Q: A tryptophan on one of the target's helices marks this binding site, along with several leucines and isoleucines and some glycine-containing loops. The target is bacterial 6,7-dimethyl-8-ribityllumazine synthase: MNCKEYSGQLDAKGLRFGIVVSRHNDLFTGQLLKGALDCLARHGADEKDVAIVWVPGAYEQPLALKKLAQVGKCHALIALGAVIQGATSHAGLINAQVARALTQISLDSGIPVVDGIVAAENLDQAIERCGSKAGNQGWNAAQTAIEMASLMQILK

The starting design is a 77-residue minibinder: MEVSRLDGILVVLDQKREGNKQYALIGFADKDYYYLYLYIGEDDSYEAKWIKLAKVPRDKEEEFERLAEEFKKELFG

This is the structural model for those sequences.
């Protein structure tokens, strides 16, 4: 069958991005941000078209992302954070509540919102996901944001 | 040191910069253990090295504090 197929391209030229980064565990989230920015740059994004917003923690991500979505200048939004399970068990609750909010913001605004928040059960998991180009979730989130931004331009 | 600050949170216990590299002594705790890591990052890279220095049971807080001071002196002294 020869169906009409649509897919986004990994070309960020002319696209605008907003990144909201949590300061909580910022040694990790700084690595995630570096990965995301490297991915955007290698795919042709211009630094003037990328806005970076720092928030205290993952719980503050949705309001900042909603504000950026309401301004309407970005083709995609990226959330970057690191929430690691400690002695208390509320890390899972935070991650679930934030993920639900990001989905709602994306659906309400029509702007892709990519969840690049690392949810780790322990420190070794967080290191694995924030530590290298192959294992950097910030890179992966940016790549998804580029493809989704491109796809939304196609489906206009 | 306030070890209660370590629960689920990376805490920089000491740090230094040598050229384009950042070195940090990192404390962390979960329900069972305290951890010490040496973090080595580079300005132009999102790849970092994490070296586990110690893993100490939660009920040996004084041992953890002594090891943290020992590594702080040895590596950052």
């Amino acid at each position: 069958m020869n169906c009409k197929e649509y897919s986004g391209q990994l070309d960020a030229k002319g696209l605008r991005f907003g990144i909201v980064v949590s300061r909580h565990n910022d040694l990790f989230t700084g690595q995630l941000l570096k990965g995301a920015l490297d991915c955007l740059a290698r795919h042709g994004a211009d630094e003037k078209d990328v806005a970076i917003v720092w928030v205290p923690g993952a719980y503050e991500q949705p309001l900042a992302l909603k504000k950026l979505a309401q301004v309407g200048k970005c083709h995609a939004l990226i959330a970057l954070g690191a929430v690691i399970q400690g002695a208390t068990s509320h890390a899972g609750l935070i991650n679930a509540q934030v993920a639900r909010a990001l989905t709602q913001i994306s659906l309400d605004s029509g702007i892709p919102v990519v969840d690049g928040i690392v949810a780790a059960e322990n420190l070794d998991q967080a290191i694995e996901r924030c530590g290298s180009k192959a294992g950097n979730q910030g890179w992966n989130a940016a790549q998804t944001a580029i493809e989704m931004a491109s796809l939304m331009q196609i489906l206009k | 040191m306030e070890v209660s600050r370590l629960d689920g949170i990376l805490v920089v216990l000491d740090q230094k910069r040598e050229g384009n590299k950042q070195y940090a002594l990192i404390g962390f705790a979960d329900k069972d253990y305290y951890y010490l890591y040496l973090y080595i990052g580079e300005d132009d890279s999102y790849e970092a090295k994490w070296i586990k220095l110690a893993k100490v049971p939660r009920d040996k807080e004084e041992e953890f504090e002594r090891l943290a001071e020992e590594f702080k002196k040895e590596l950052f002294g």

What is the evidence for how they fit together?

A: Every structure and binding outcome here comes from computation, with nothing measured. Each round makes replacements in the binder and compares the result with the baseline, the best design so far.

Q: Round 1 is D7Y+Y46E, both in loops. D7 hydrogen-bonds to the backbone of target A87, and Y46 lies against target K34, G35, D38, N136 and that tryptophan, W139. Is the predicted effect on affinity positive, negative or null?

A: Negative, and the variant cannot be placed reliably. Glutamate may suffer near the target's acidic D38, but either replacement could be responsible.

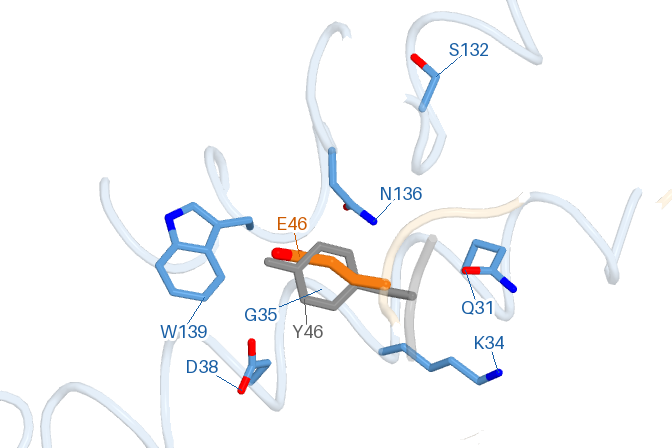
Y46E among target K34, D38 and W139, with the old side chain gray, the new one orange and target residues blue. Dashes in these pictures mark polar contacts in a single prediction; the description keeps to bonds found in a majority of the models.

Q: Round 2 is I26Y+D30K. I26, on strand 2, rests on target L27, while loop residue D30 grazes target Q85, G86 and A87. Is this modelled as a stronger binder?

A: No, a far weaker one. No dependable pose emerges, so crowding by tyrosine and the reversed charge are only possible causes.

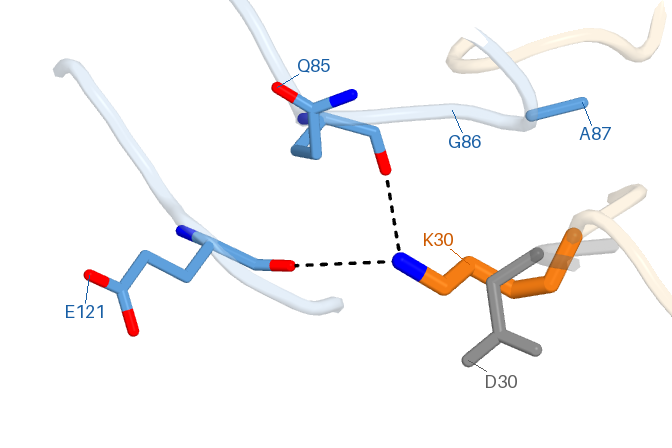
D30K near target Q85, G86, A87 and E121.

Q: Round 3 is Y39L+R58L. Y39, on strand 3, meets target L27, and loop residue R58 brushes target A87. Is it a predicted improvement over the baseline?

A: No, a step backward, with an uncertain placement. Leucine may lack the reach of the aromatic ring.

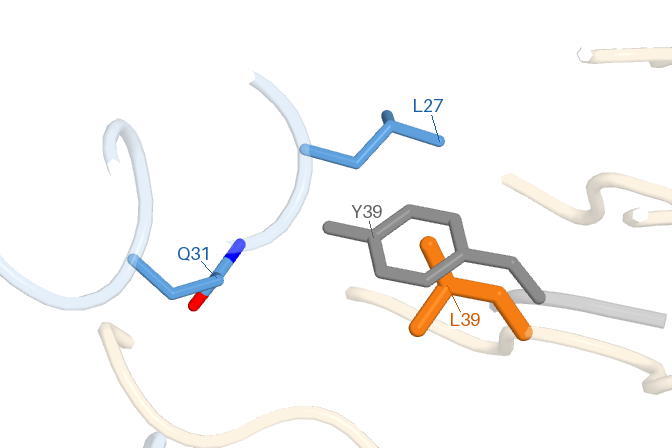
Y39L beside target L27 and Q31.

Q: Round 4 is F28H+W50F. Binder F28, on strand 2, contacts target I84 and L123. W50, on strand 4, contacts target I127 and the target's own F28. What is the expected effect on affinity?

A: Negative. The new contacts are unresolved, but a more polar ring at one position and a smaller one at the other plausibly cover this hydrophobic surface less well.

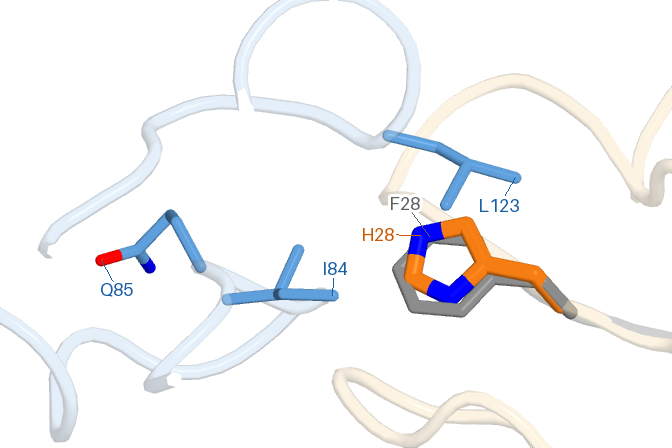
Binder F28H beside target I84, Q85 and L123.

Q: Round 5 is R17K+E47D. R17, on strand 1, has no lasting target contact, and loop residue E47 skims target G131, S132 and K133. Is binding predicted to be stronger?

A: No, about the same, so the starting design remains the baseline. D47 gains a hydrogen bond to the backbone of target K133, apparently to little benefit. Both replacements conserve charge.

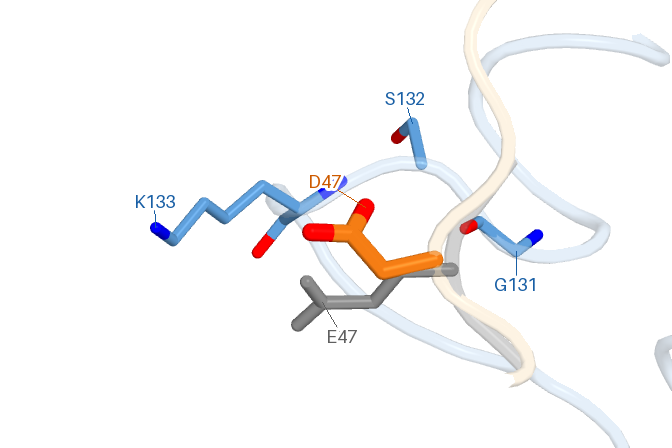
E47D alongside target G131, S132 and K133.

Q: Round 6 is L10A+V12T. Loop residue L10 touches target F28 and L123, and its backbone hydrogen-bonds to target N25. V12, on strand 1, has no regular partner. Does the prediction improve on the baseline?

A: Yes, and both replacements carry forward. A10 keeps target N25 and F28 but gives up L123. A smaller side chain might let the loop settle more easily, though the contacts do not explain the gain.

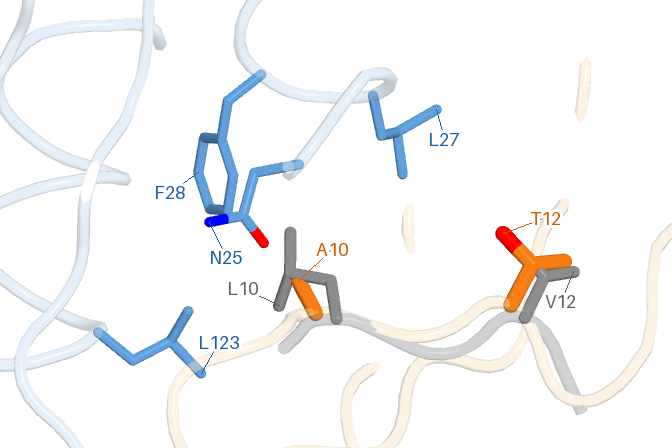
L10A+V12T with target N25, L27, F28 and L123.

Q: Round 7 is A24V+E65K, on strand 2 and helix 1. Neither old residue consistently reaches the target. Which way does computed affinity move?

A: Up, making this the new baseline. V24 now reaches target L27, while K65 makes no steady contact. Extra hydrophobic packing is the likelier explanation, although the two replacements are not tested apart.

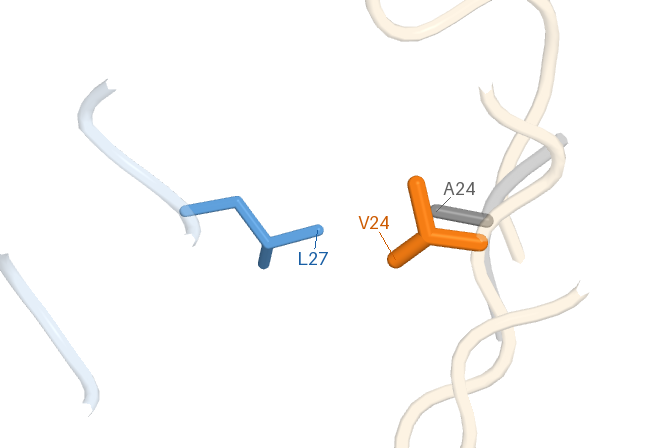
A24V next to target L27.

Q: Round 8 is D30M+Y39M. D30 still grazes the target's Q85 to A87 loop. Y39 contacts target L27 and now also touches and hydrogen-bonds to target Q31. Is this expected to bind more strongly?

A: No, far more weakly. M30 finds target N122, but M39 holds no steady contact, and V24 loses target L27. Flexible methionine has neither a flat ring nor a hydroxyl, which may account for the loss.

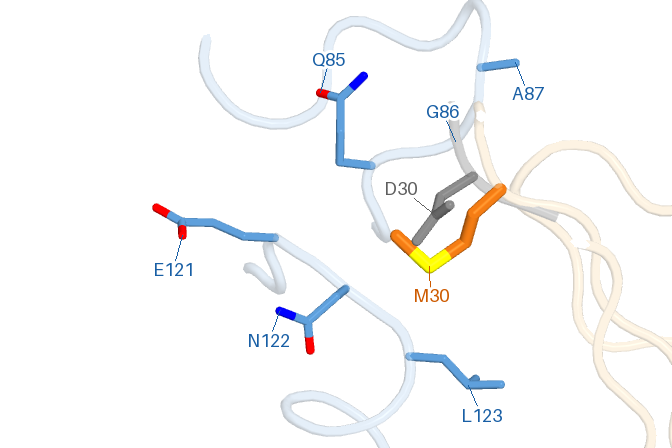
D30M with target Q85, G86, A87 and N122.

Q: Round 9 is D43W+K52Y. Loop residue D43 brushes target K34. K52, on strand 4, forms a salt bridge with target D124 in the starting design but only grazes it in this baseline. Is an improvement predicted?

A: No, a step backward. W43 adds bulk with hardly any contact, Y52 has no stable partner, and packing on target L27 and Q31 is reduced elsewhere. Removing a positive charge near target D124 may contribute.

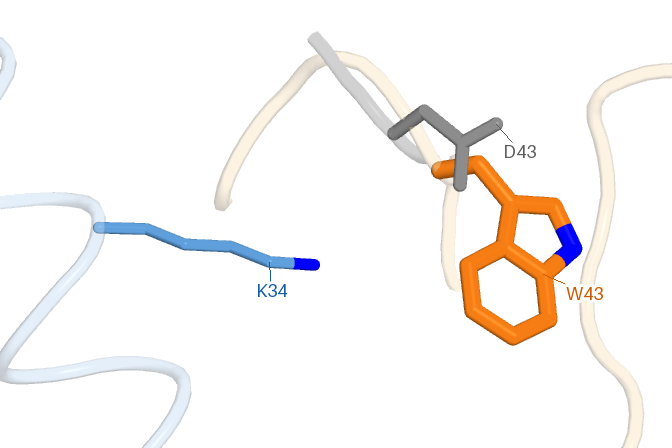
D43W near target K34.

Q: Round 10 is I26T+R58K. I26 rests on target L27, and R58 just reaches target A87. Is the modelled effect on affinity positive, negative or null?

A: Positive, and both join the baseline. T26 only skims target L27, and K58 stays marginal. Elsewhere, binder G8 gains a backbone hydrogen bond to target N25, and binder A48 meets target Q31. Perhaps the smaller threonine lets the binder seat differently, but neither replacement is isolated.

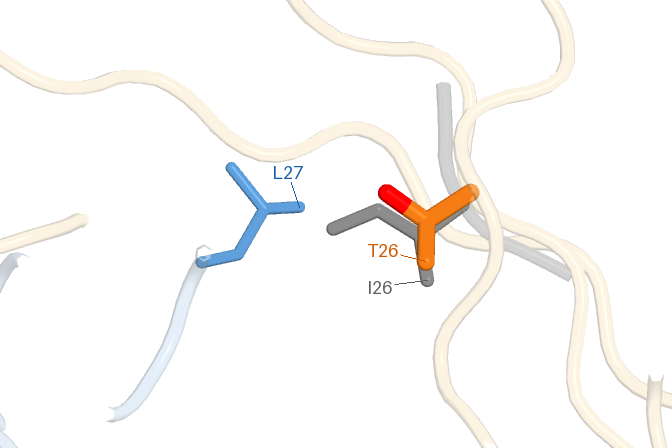
I26T beside target L27.

Q: Round 11 is E47H+W50M. E47 lightly touches target Q31 and G131, while W50 spans target L27, F28 and I127. Is the variant a stronger binder in the predictions?

A: No, much weaker. H47 remains peripheral, M50 loses target L27, and binder D7 and G8 lose hydrogen bonds to target T88 and N25. Methionine probably cannot cover what the broad indole does.

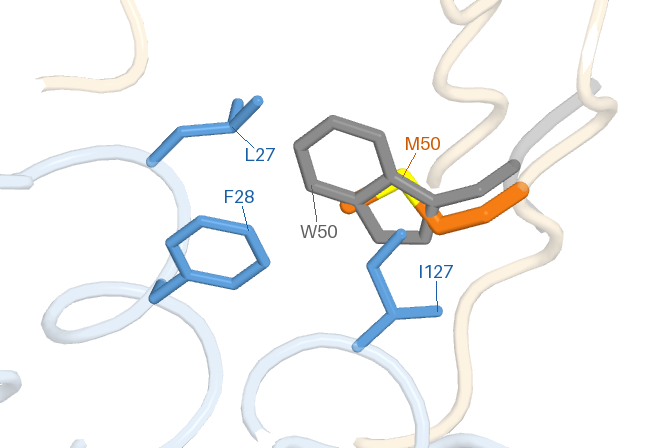
W50M against target L27, F28 and I127.

Q: Round 12 is D30A+Y39Q. D30 skirts target Q85 to A87, and Y39 engages target L27 and Q31. Is this a computed improvement over the baseline?

A: No, a large step backward. A30 and Q39 make only faint contacts, and a restored salt bridge from K52 to target D124 does not compensate. Glutamine can hydrogen-bond, so the missing ingredient may be the ring.

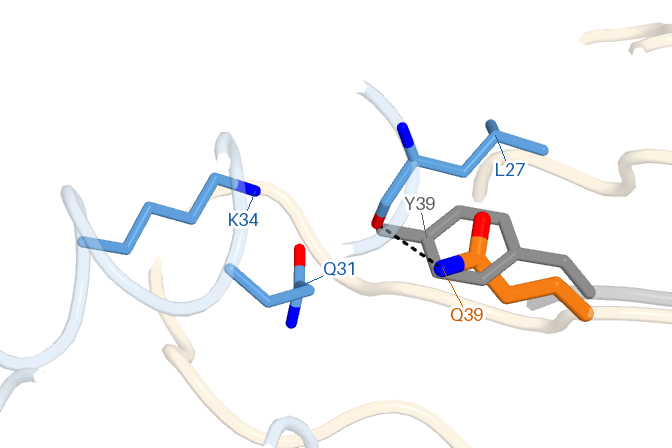
Y39Q with target L27, Q31 and K34.

Q: Round 13 is A10K+Y37L. A10 contacts target N25 and F28. Y37, on strand 3, lies on target L123 and I127 and hydrogen-bonds to target D124. What is the predicted effect on affinity?

A: Strongly negative. K10 adds packing and a salt bridge to target D26, but L37 retains only target L123, and G8 loses its hydrogen bond. The lost tyrosine contacts may outweigh the gains, or lysine may disturb its loop.

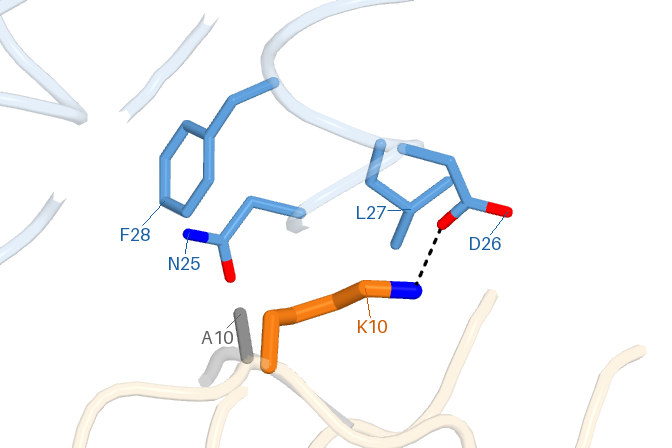
A10K among target N25, D26, L27 and F28.

Q: Round 14 is F28V+Y39L. Binder F28 sits against target I84 and L123, and Y39 against target L27 and Q31. Is stronger binding expected?

A: No, far weaker binding. V28 loses target I84, and L39 scarcely reaches target L27 and loses Q31. Both side chains seem too short to stand in for the rings.

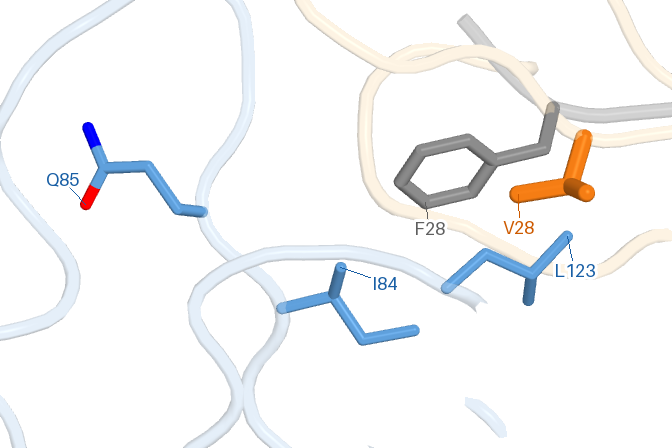
Binder F28V near target I84, Q85 and L123.

Q: Round 15 is F28Y+D43E. Binder F28 contacts target I84 and L123, and D43 brushes target K34. Does modelled binding improve on the baseline?

A: No, it falls far behind. Y28 keeps both contacts and adds a hydrogen bond to the backbone of target Q85, while E43 stays marginal and G8 loses its bond to target N25. The hydroxyl may shift the binder or be costly to strip of water.

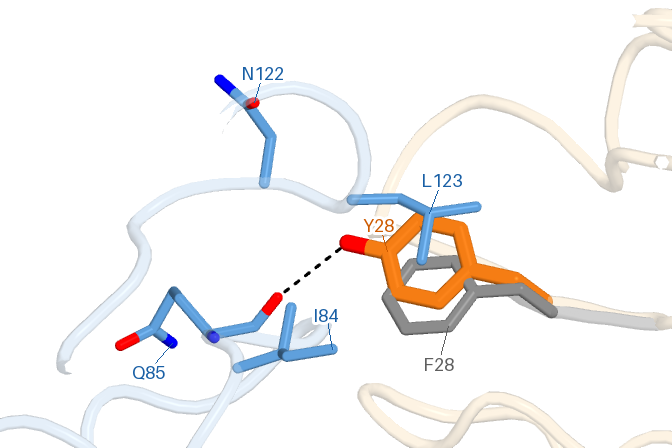
Binder F28Y with target I84, Q85, N122 and L123.

Q: Round 16 is F28P+E42D. Binder F28 has those same two partners, and E42, on strand 3, hydrogen-bonds through its backbone to target K34. Is the computed effect on affinity positive, negative or null?

A: Strongly negative, with no trustworthy pose. Proline removes the aromatic ring and a backbone hydrogen-bond donor, so it may disrupt strand 2. A contribution from E42D cannot be excluded.

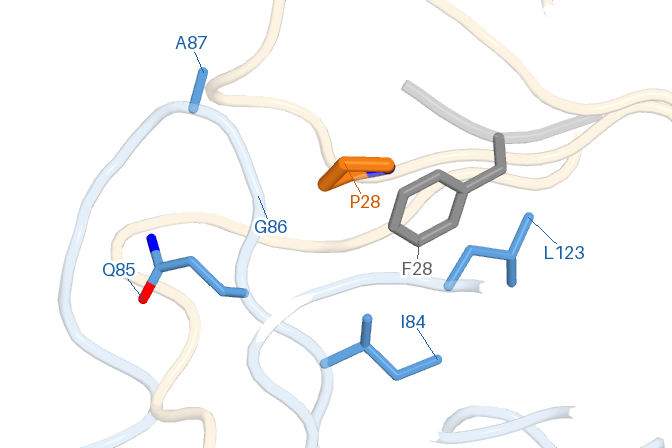
Binder F28P, laid onto the earlier design's pose, near target I84, Q85 and L123.

Q: Round 17 is Y46D+E47F. Y46 nestles among target K34, G35, D38, N136 and W139, and E47 skims target Q31 and G131. Is this predicted to be a stronger binder?

A: No, a weaker one. D46 keeps backbone hydrogen bonds to target Q31 and N136, but loses target W139 and puts a negative charge near target D38. Lost packing and repulsion probably outweigh the contact F47 makes with target G131.

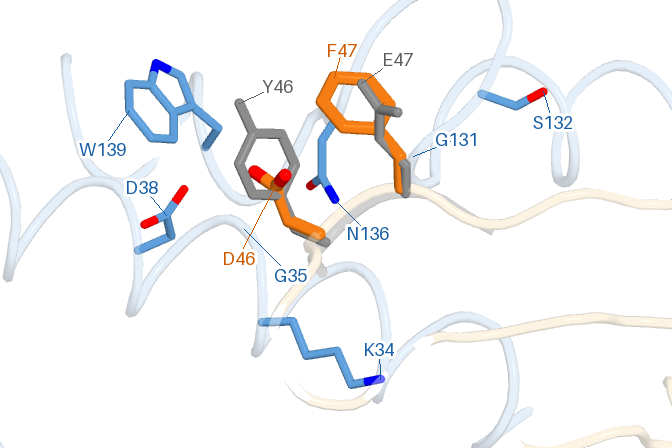
Y46D+E47F among target K34, D38, G131, N136 and W139.

Q: Round 18 is T12V+F28Y. T12 has no consistent target contact, and binder F28 meets target I84 and L123. Is it an expected improvement over the baseline?

A: No, a large step backward. V12 reaches target L27, Y28 again bonds to target Q85, and G8 again loses its bond to target N25. Seeing this with two different companion replacements casts suspicion on the added hydroxyl.

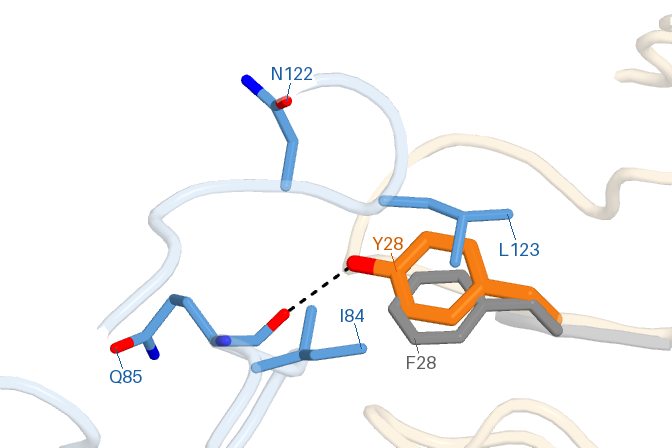
Binder F28Y beside target I84, Q85, N122 and L123.

Q: Which design comes out best overall?

A: The baseline from round 10, carrying L10A+V12T+A24V+I26T+R58K+E65K. It is predicted to bind far better than the start, and its interface is modelled with confidence. Its sequence is: MEVSRLDGIAVTLDQKREGNKQYVLTGFADKDYYYLYLYIGEDDSYEAKWIKLAKVPKDKEEEFKRLAEEFKKELFG

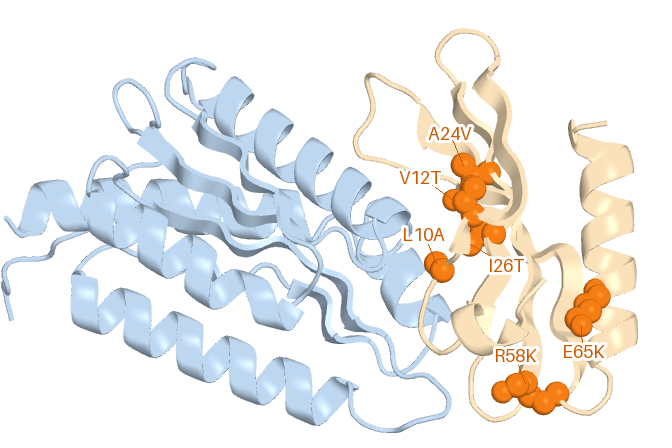
The whole final complex, with the target pale blue, the binder pale orange and side chains that differ from the start as orange spheres.

Q: What does this target want from a binder?

A: The predictions favor aromatic side chains over its hydrophobic surface. Binder F28 covers target I84 and L123, and binder W50 spans target L27, F28 and I127. Binder Y37 and Y39 combine packing with hydrogen bonds to target D124 and Q31 respectively, while binder Y46 lies between target K34, D38 and W139.

Around those rings, the favored binder residues are modest in size: alanine at 10, threonine at 12 and 26, and valine at 24. The binder loop from D7 to A10 supplies hydrogen bonds to target N25, A87 and T88.

Because replacements come in pairs, individual roles remain inferences. Every variant replacing binder D30 also fares far worse, so keeping it is prudent despite its slight contact. The predictions argue against shrinking the aromatics, adding a hydroxyl at binder position 28, placing an acid at position 46, or giving up ring packing for a new salt bridge.